Mutating an antibody Fv against a Bacillota nucleotidyltransferase domain

The target was a polymerase beta nucleotidyltransferase domain-containing protein from Bacillota. Its binding site combined a helical face, bearing both basic and hydrophobic side chains, with neighboring strands and loops.

Target sequence: MIRASGDFEEIFGVHAAQMLEICRAIKALPDVEKIVLFGSFAKGNAKKQSDIDLAVFFDASDARLLRQYRQLARICVNATLDIQVQPFHTYELATPCGIIEEIEAYGLELCP

Starting Fv: VH: QVQLVQSGAEVKKPGASVKVSCKASGYNFTKSFMNWVRQAPGQGLEWIGWIFIFSLNIKYNEKFKGRVTMTRDTSISTAYMELSRLRSDDTAVYYCATLLFQTPEEKEYWGQGTLVTVSS VL: DIQMTQSPSSLSASVGDRVTITCKASQNIDDELAWFQQKPGKAPKALIYSADTLYSGVPSRFSGSGSGTDFTLTISSLQPEDFATYYCQQLENLPFTFGQGTKLEIK

Modelled complex:
Amino acid sequence: MIRASGDFEEIFGVHAAQMLEICRAIKALPDVEKIVLFGSFAKGNAKKQSDIDLAVFFDASDARLLRQYRQLARICVNATLDIQVQPFHTYELATPCGIIEEIEAYGLELCP
Amino acid sequence: QVQLVQSGAEVKKPGASVKVSCKASGYNFTKSFMNWVRQAPGQGLEWIGWIFIFSLNIKYNEKFKGRVTMTRDTSISTAYMELSRLRSDDTAVYYCATLLFQTPEEKEYWGQGTLVTVSS
Amino acid sequence: DIQMTQSPSSLSASVGDRVTITCKASQNIDDELAWFQQKPGKAPKALIYSADTLYSGVPSRFSGSGSGTDFTLTISSLQPEDFATYYCQQLENLPFTFGQGTKLEIK
């Protein structure tokens, strides 16, 4: 089950302010339903060189996915840490398989 | 250096299948997307479909009605487009393309193209 | 499917000319239009996305405008290397369709 994230400083350390700014910028995009942190930062075992893994769920036409990918990449490209951002459609949560199962099990929702 | 290298030219008979490969290097292939486009000789461009490598969100142009399959192998950073039940009007150069972001730049990268010739 | 119609089909112009190519969509595509350049024997090169935004490394003499159904690519001062075929593509609805192309020849 995806849970709300706790304190950004505990999760992201010195990067907390930047991650909050990025999360707010993503939430400002059209049709964003949910932002979910997964991978090592969500599990609490991130190392100094770990990527930040974000899944962003949109409630819009499938045709929009490439536009959404572009928008996310622009927001994240200048971050201090490497952010690996992936767009999804919200309906993918209804039939979880593959990486969606991992997101459902360990994911932390950011900026709910 | 970002590079997309496609498999070599192929000659096929009607009814056969072809599988075109597109090997990526110089970027994070798994977290990316791949577009497929074709161009018949002397003609314009035609979108075939896309594949998001990580999420496996795949969309096909309905024109190909179950004749096209897009796959990938992340262990060798390679995307594939397979077209079955080939017809002579499938003769074209087939391209893979991706969109990447590097600070501060956004750039499209294209493979060199793969000529597929379908003749009796 | 959304039909994309380019005008003209071909044109000849001189170095230094201002060149305009148009693309018309059969239905509203908002700003979801891209422009491509293709030279003989080469893969296409993306120039513009979202109707008016240049990709990195594209010369500033290229510009795009329009929204809805009517779109324009402009080359403000034609250079010898701009001899090519130009395509528009809509990205509003699947399948993502291209225009038939405009061949630009230099006099």

All structures and binding effects described here were model predictions, not experimental findings. Antibody residues carry H: for the heavy chain or L: for the light chain, each numbered sequentially; residues without a prefix belong to the target. Each mutant was compared with the parent sequence, meaning the best design up to that point.

The first mutation, H:L99P, replaced a CDR-H3 leucine that grazed Leu66, Tyr69 and Arg70. It was computed to be favorable and was carried forward. Proline only brushed Leu66 and Tyr69, but H:Lys31 traded its bonds to Asp53 and Gln86 for Asp82 and the Ile83 backbone, and L:Ser50 gained a hydrogen bond to Arg70. Proline restricts the backbone, so the benefit may have come from loop shape.

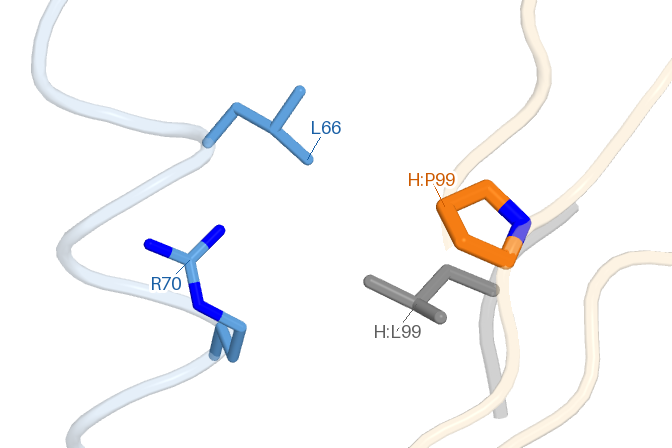
H:L99P beside Leu66 and Arg70, with the old side chain gray, the new one orange and target residues blue. Only one of the repeated predictions is pictured each time, with dashes for its possible hydrogen bonds; the description keeps to bonds found in a majority of the models.

L:N93D altered a CDR-L3 asparagine at the fringe of Ala63. Predicted binding was essentially unchanged, and the parent sequence was kept. Aspartate made the same marginal contact, its charge apparently finding no partner.

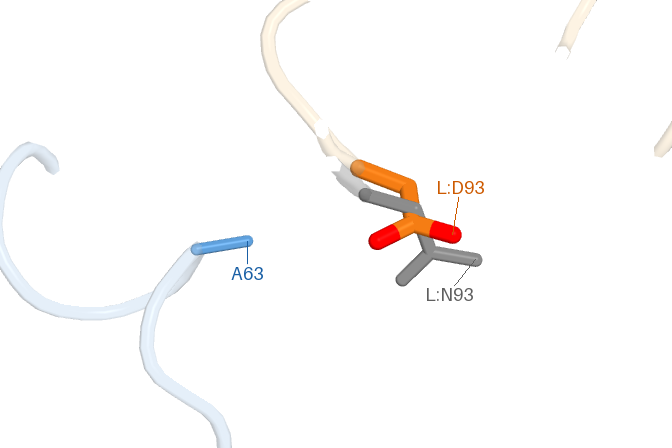
L:N93D near Ala63.

In CDR-H2, H:N57W replaced an asparagine in light contact with Leu65 and Glu92. This mutant underperformed in silico. Tryptophan packed against Asp62, Leu65, His89 and Glu92 and hydrogen-bonded to Glu92, so the contacts alone did not explain the loss. Covering acidic groups with a large ring may have carried a desolvation cost.

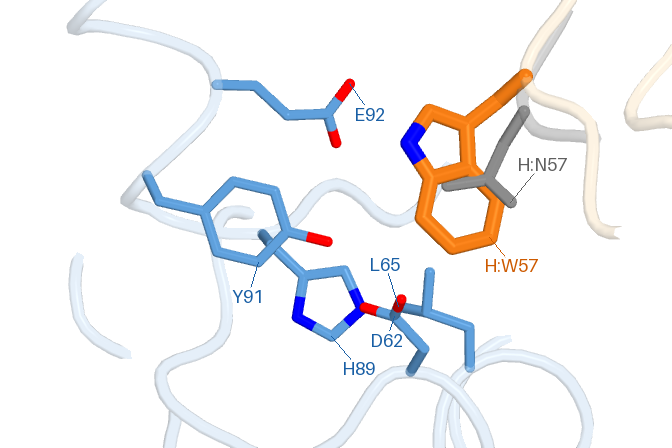
H:N57W with Asp62, Leu65, His89, Tyr91 and Glu92.

H:S32F enlarged a CDR-H1 serine that just reached Tyr69. Predicted binding was reduced. The ring packed on Tyr69, and H:Gln102 made new contacts, but H:Lys31 lost its hydrogen bond to the Ile83 backbone. The added bulk perhaps displaced its neighbors.

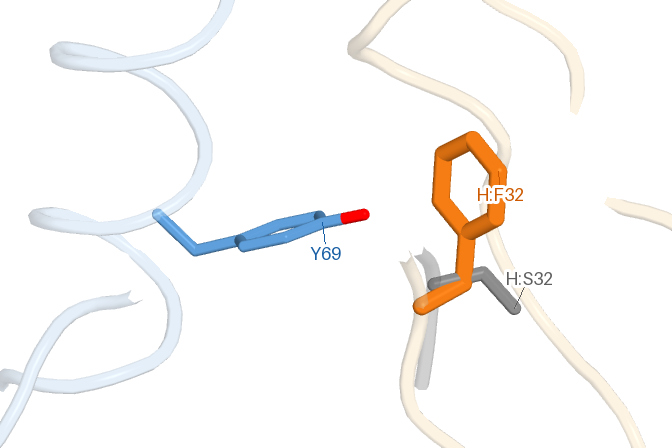
H:S32F beside Tyr69.

H:S55V changed a CDR-H2 serine resting against Phe88. The mutation was computed to be unfavorable. Valine kept that contact without adding another, while H:Lys31 shifted from Asp82 and Ile83 back to Asp53. A branched, nonpolar side chain may have suited this turn less well than serine.

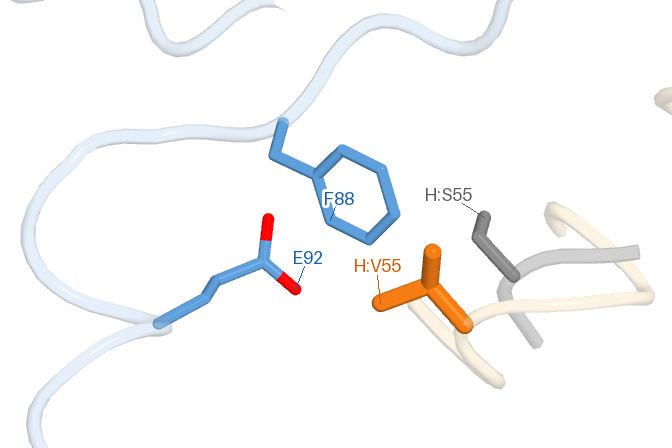
H:S55V near Phe88 and Glu92.

H:F52G removed the CDR-H2 ring that lay on Leu65 and Tyr69. In silico, the mutant underperformed. Glycine made no steady contact, and although H:Trp50 now reached Leu66, this probably could not replace the lost hydrophobic packing.

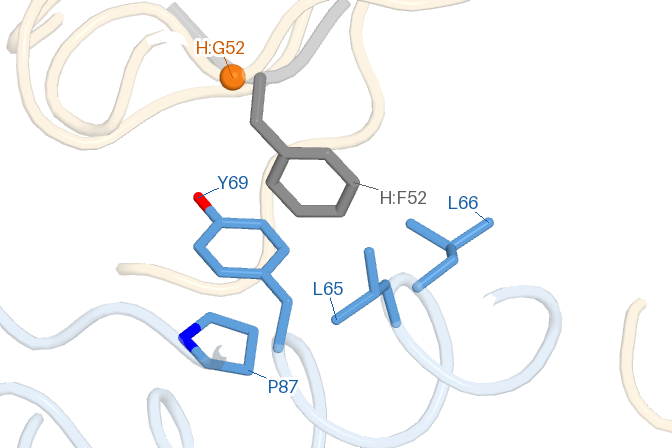
H:F52G with Leu65, Leu66, Tyr69 and Pro87.

H:P99Y exchanged the proline that skimmed Leu66 and Tyr69. Predicted binding was reduced. Tyrosine only grazed Arg70, and the hydrogen bonds from H:Lys31 to Ile83 and from L:Ser50 to Arg70 disappeared. Both had arrived with proline, supporting the inference that it helped position the surrounding loops.

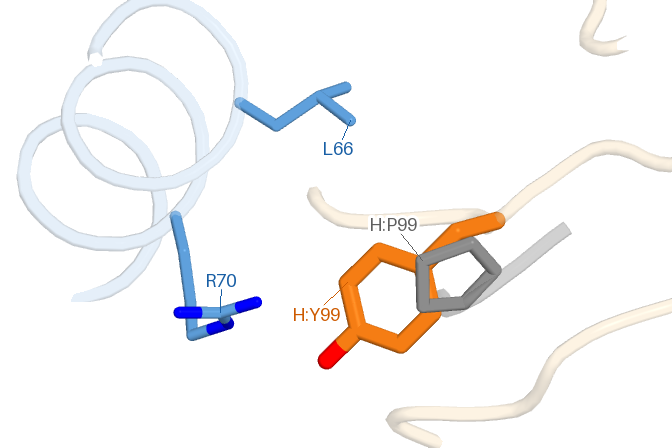
H:P99Y beside Leu66 and Arg70.

The next mutant was H:S55I + H:F101K + L:D30I. The original residues packed on Phe88, packed on Tyr69 and Arg70, and formed a salt bridge with Arg64, respectively. The combination was computed to be strongly unfavorable. H:Ile55 still met Phe88, H:Lys101 lay along Ala73, Arg74 and Val77, and L:Ile30 scarcely reached Arg64. Losing a salt bridge and placing a positive charge beside arginine were both plausible costs, though neither was tested alone.

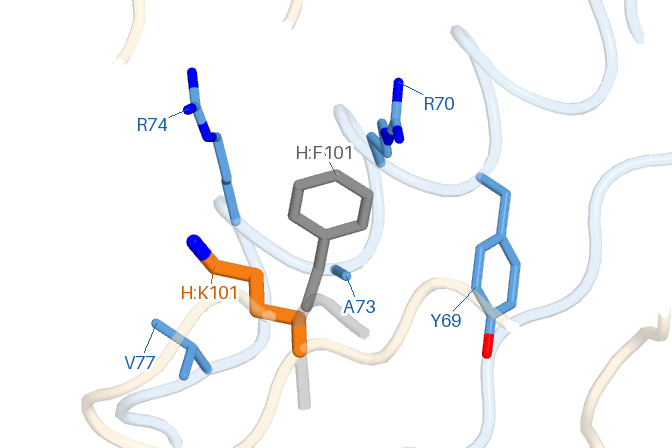
H:F101K with Tyr69, Arg70, Ala73, Arg74 and Val77.

H:Q102K replaced a CDR-H3 glutamine lying loosely against Tyr69 and Val77. The mutant underperformed in silico. Lysine found no steady partner, and H:Lys31 exchanged its bonds to Tyr69, Asp82 and Ile83 for Asp53 and Gln86. Extra positive charge may have been unwelcome near the basic helix.

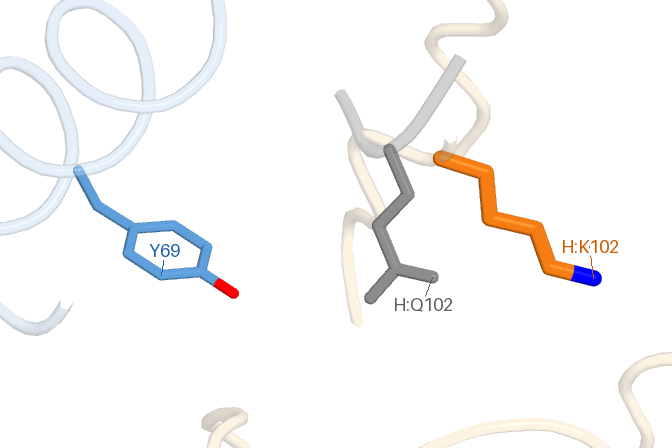
H:Q102K near Tyr69.

H:T103S took a methyl group from a CDR-H3 threonine at the edge of Val77. Predicted binding was reduced. Serine touched Val77 just as lightly, and H:Lys31 gained a backbone hydrogen bond to Gln86, so the contacts offered no clear explanation.

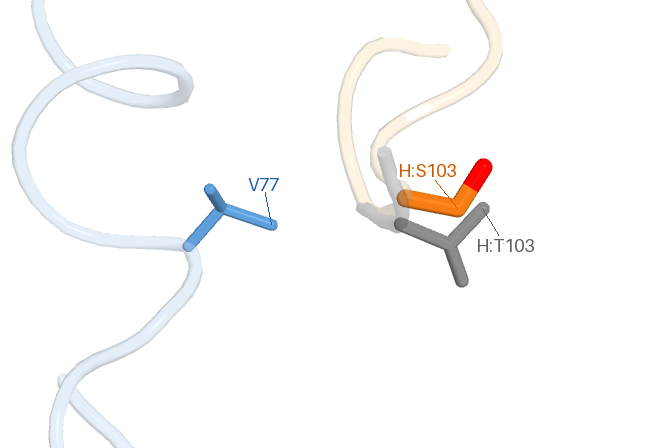
H:T103S beside Val77.

H:F33V shrank a CDR-H1 phenylalanine packed against Leu66 and Tyr69. This mutant outperformed in silico and became the parent sequence. Valine kept the Leu66 contact, while H:Trp50 gained packing on Leu66 and H:Phe52 on Pro87. The smaller side chain probably let the neighboring rings settle against the target.

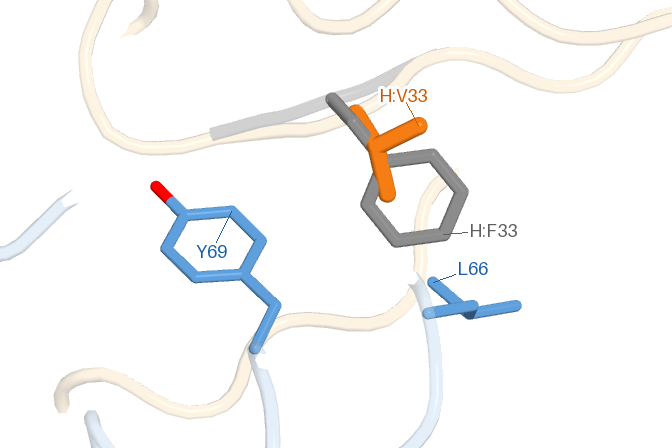
H:F33V with Leu66 and Tyr69.

H:F52V replaced the ring that now spanned Leu65, Tyr69 and Pro87. The change was computed to be unfavorable. Valine reached only Leu65, and H:Trp50 lost contact with Ala63. Together with the glycine mutant, this suggested that the patch needed a broad side chain.

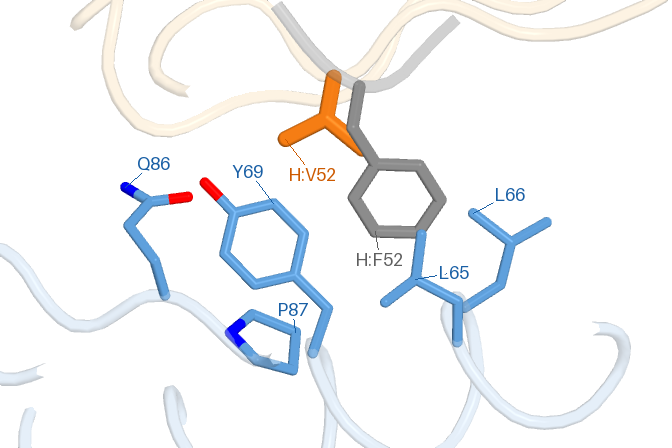
H:F52V with Leu65, Leu66, Tyr69, Gln86 and Pro87.

H:E106Q neutralized a CDR-H3 glutamate that formed salt bridges with Arg70 and Arg74. Predicted binding was about the same, so the parent sequence stayed. Glutamine hydrogen-bonded to Arg70, which may have sufficed because charge pairs often gain little over their interactions with water.

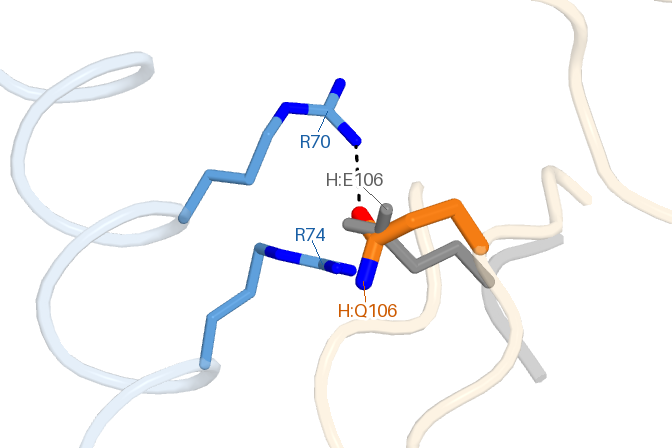
H:E106Q beside Arg70 and Arg74.

H:K31R + H:N57H + L:I29V came next. H:Lys31 paired with Asp82, packed on Gln84 and hydrogen-bonded to Tyr69 through backbone; H:Asn57 rested on Leu65; and L:Ile29 had no steady target contact. Predicted binding was improved, and all three mutations were retained. Arginine kept the lysine's contacts and added a salt bridge to Asp51. Histidine packed on Leu65, Phe88 and Glu92 and hydrogen-bonded to Glu92, while L:Val29 stayed out of contact. The broad guanidinium group plausibly suited the paired aspartates, and a compact polar ring may have fitted where tryptophan had not, but individual contributions could not be separated.

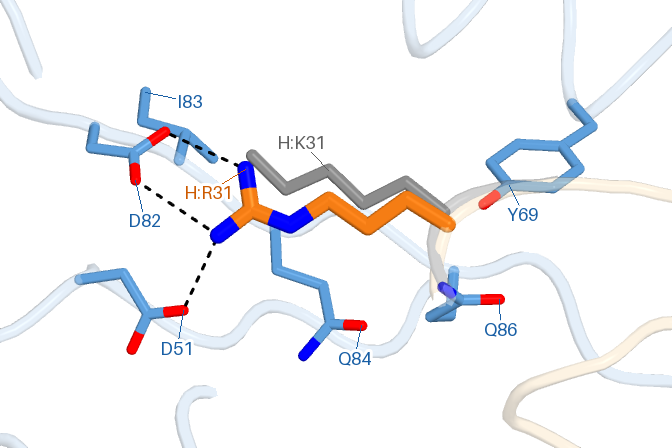
H:K31R with Asp51, Tyr69, Asp82, Ile83, Gln84 and Gln86.

H:R31S + H:F52I + H:F101L replaced that arginine, which bridged Asp51 and Asp82, and two phenylalanines. H:Phe52 covered Leu65, Leu66 and Tyr69, and H:Phe101 covered Leu66, Tyr69, Arg70 and Ala73. The mutant underperformed in silico. Serine hydrogen-bonded to Gln84 but made no salt bridges, isoleucine kept the same partners, and leucine retained only Tyr69 and Arg70. Lost charge pairing and thinner packing could both have contributed.

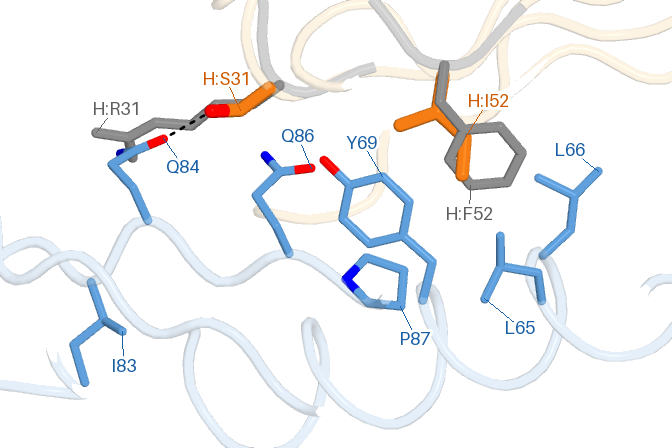
H:F52I and H:R31S with Leu65, Leu66, Tyr69, Ile83, Gln84, Gln86 and Pro87.

L:D31Y replaced a CDR-L1 aspartate paired with Arg67. The mutation was computed to be roughly neutral and was not adopted. Tyrosine made no steady contact, and L:Asp30 lost its salt bridge to Arg64. New contacts from H:Pro104 and H:Glu106 to Arg74 may have compensated.

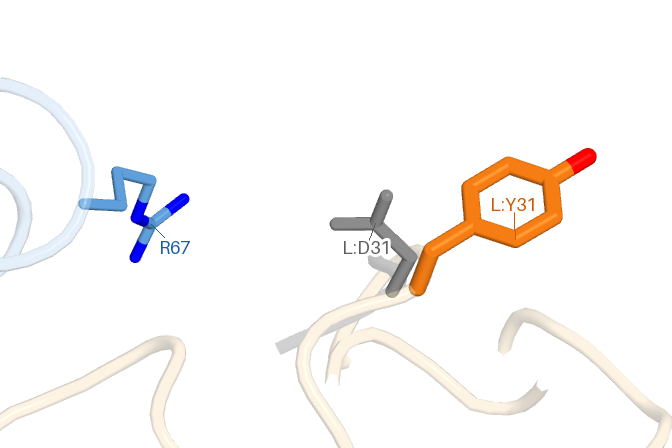
L:D31Y near Arg67.

The best design overall carried H:K31R + H:F33V + H:N57H + H:L99P + L:I29V. Its predicted binding was greatly improved over the start, and its interface was modelled with confidence.

Final Fv: VH: QVQLVQSGAEVKKPGASVKVSCKASGYNFTRSVMNWVRQAPGQGLEWIGWIFIFSLHIKYNEKFKGRVTMTRDTSISTAYMELSRLRSDDTAVYYCATPLFQTPEEKEYWGQGTLVTVSS VL: DIQMTQSPSSLSASVGDRVTITCKASQNVDDELAWFQQKPGKAPKALIYSADTLYSGVPSRFSGSGSGTDFTLTISSLQPEDFATYYCQQLENLPFTFGQGTKLEIK

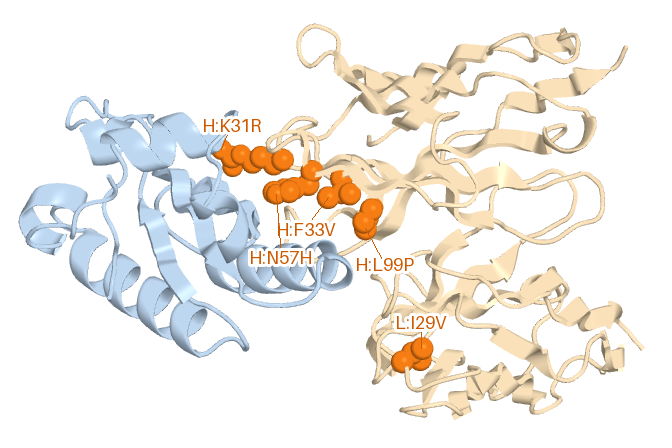
The final complex, with the target pale blue, the binder pale orange and side chains differing from the start as orange spheres.

For this target, the predictions favored a hydrophobic center over Leu65, Leu66 and Tyr69, with phenylalanine at H:52, a compact valine at H:33 and proline at H:99. H:Trp50 and H:Phe101 completed this patch, and H:Phe54 extended it toward Phe38 and Ile99, although these were never varied singly. At the rim, the favored design placed arginine at H:31 against Asp51 and Asp82, histidine at H:57 against Glu92, and H:Lys59 against Asp62. Acidic residues at L:30, L:31, L:32, L:92 and H:106 faced the target's arginines, though the charge at L:31 or H:106 could be removed with little predicted effect.

The predictions disfavored small side chains at H:52, large aromatics at H:32, H:57 and H:99, branched nonpolar residues at H:55, serine at H:103, and added lysine in CDR-H3 near the basic helix. They tended to favor side chains that fitted among their neighbors over those that simply touched more of the target.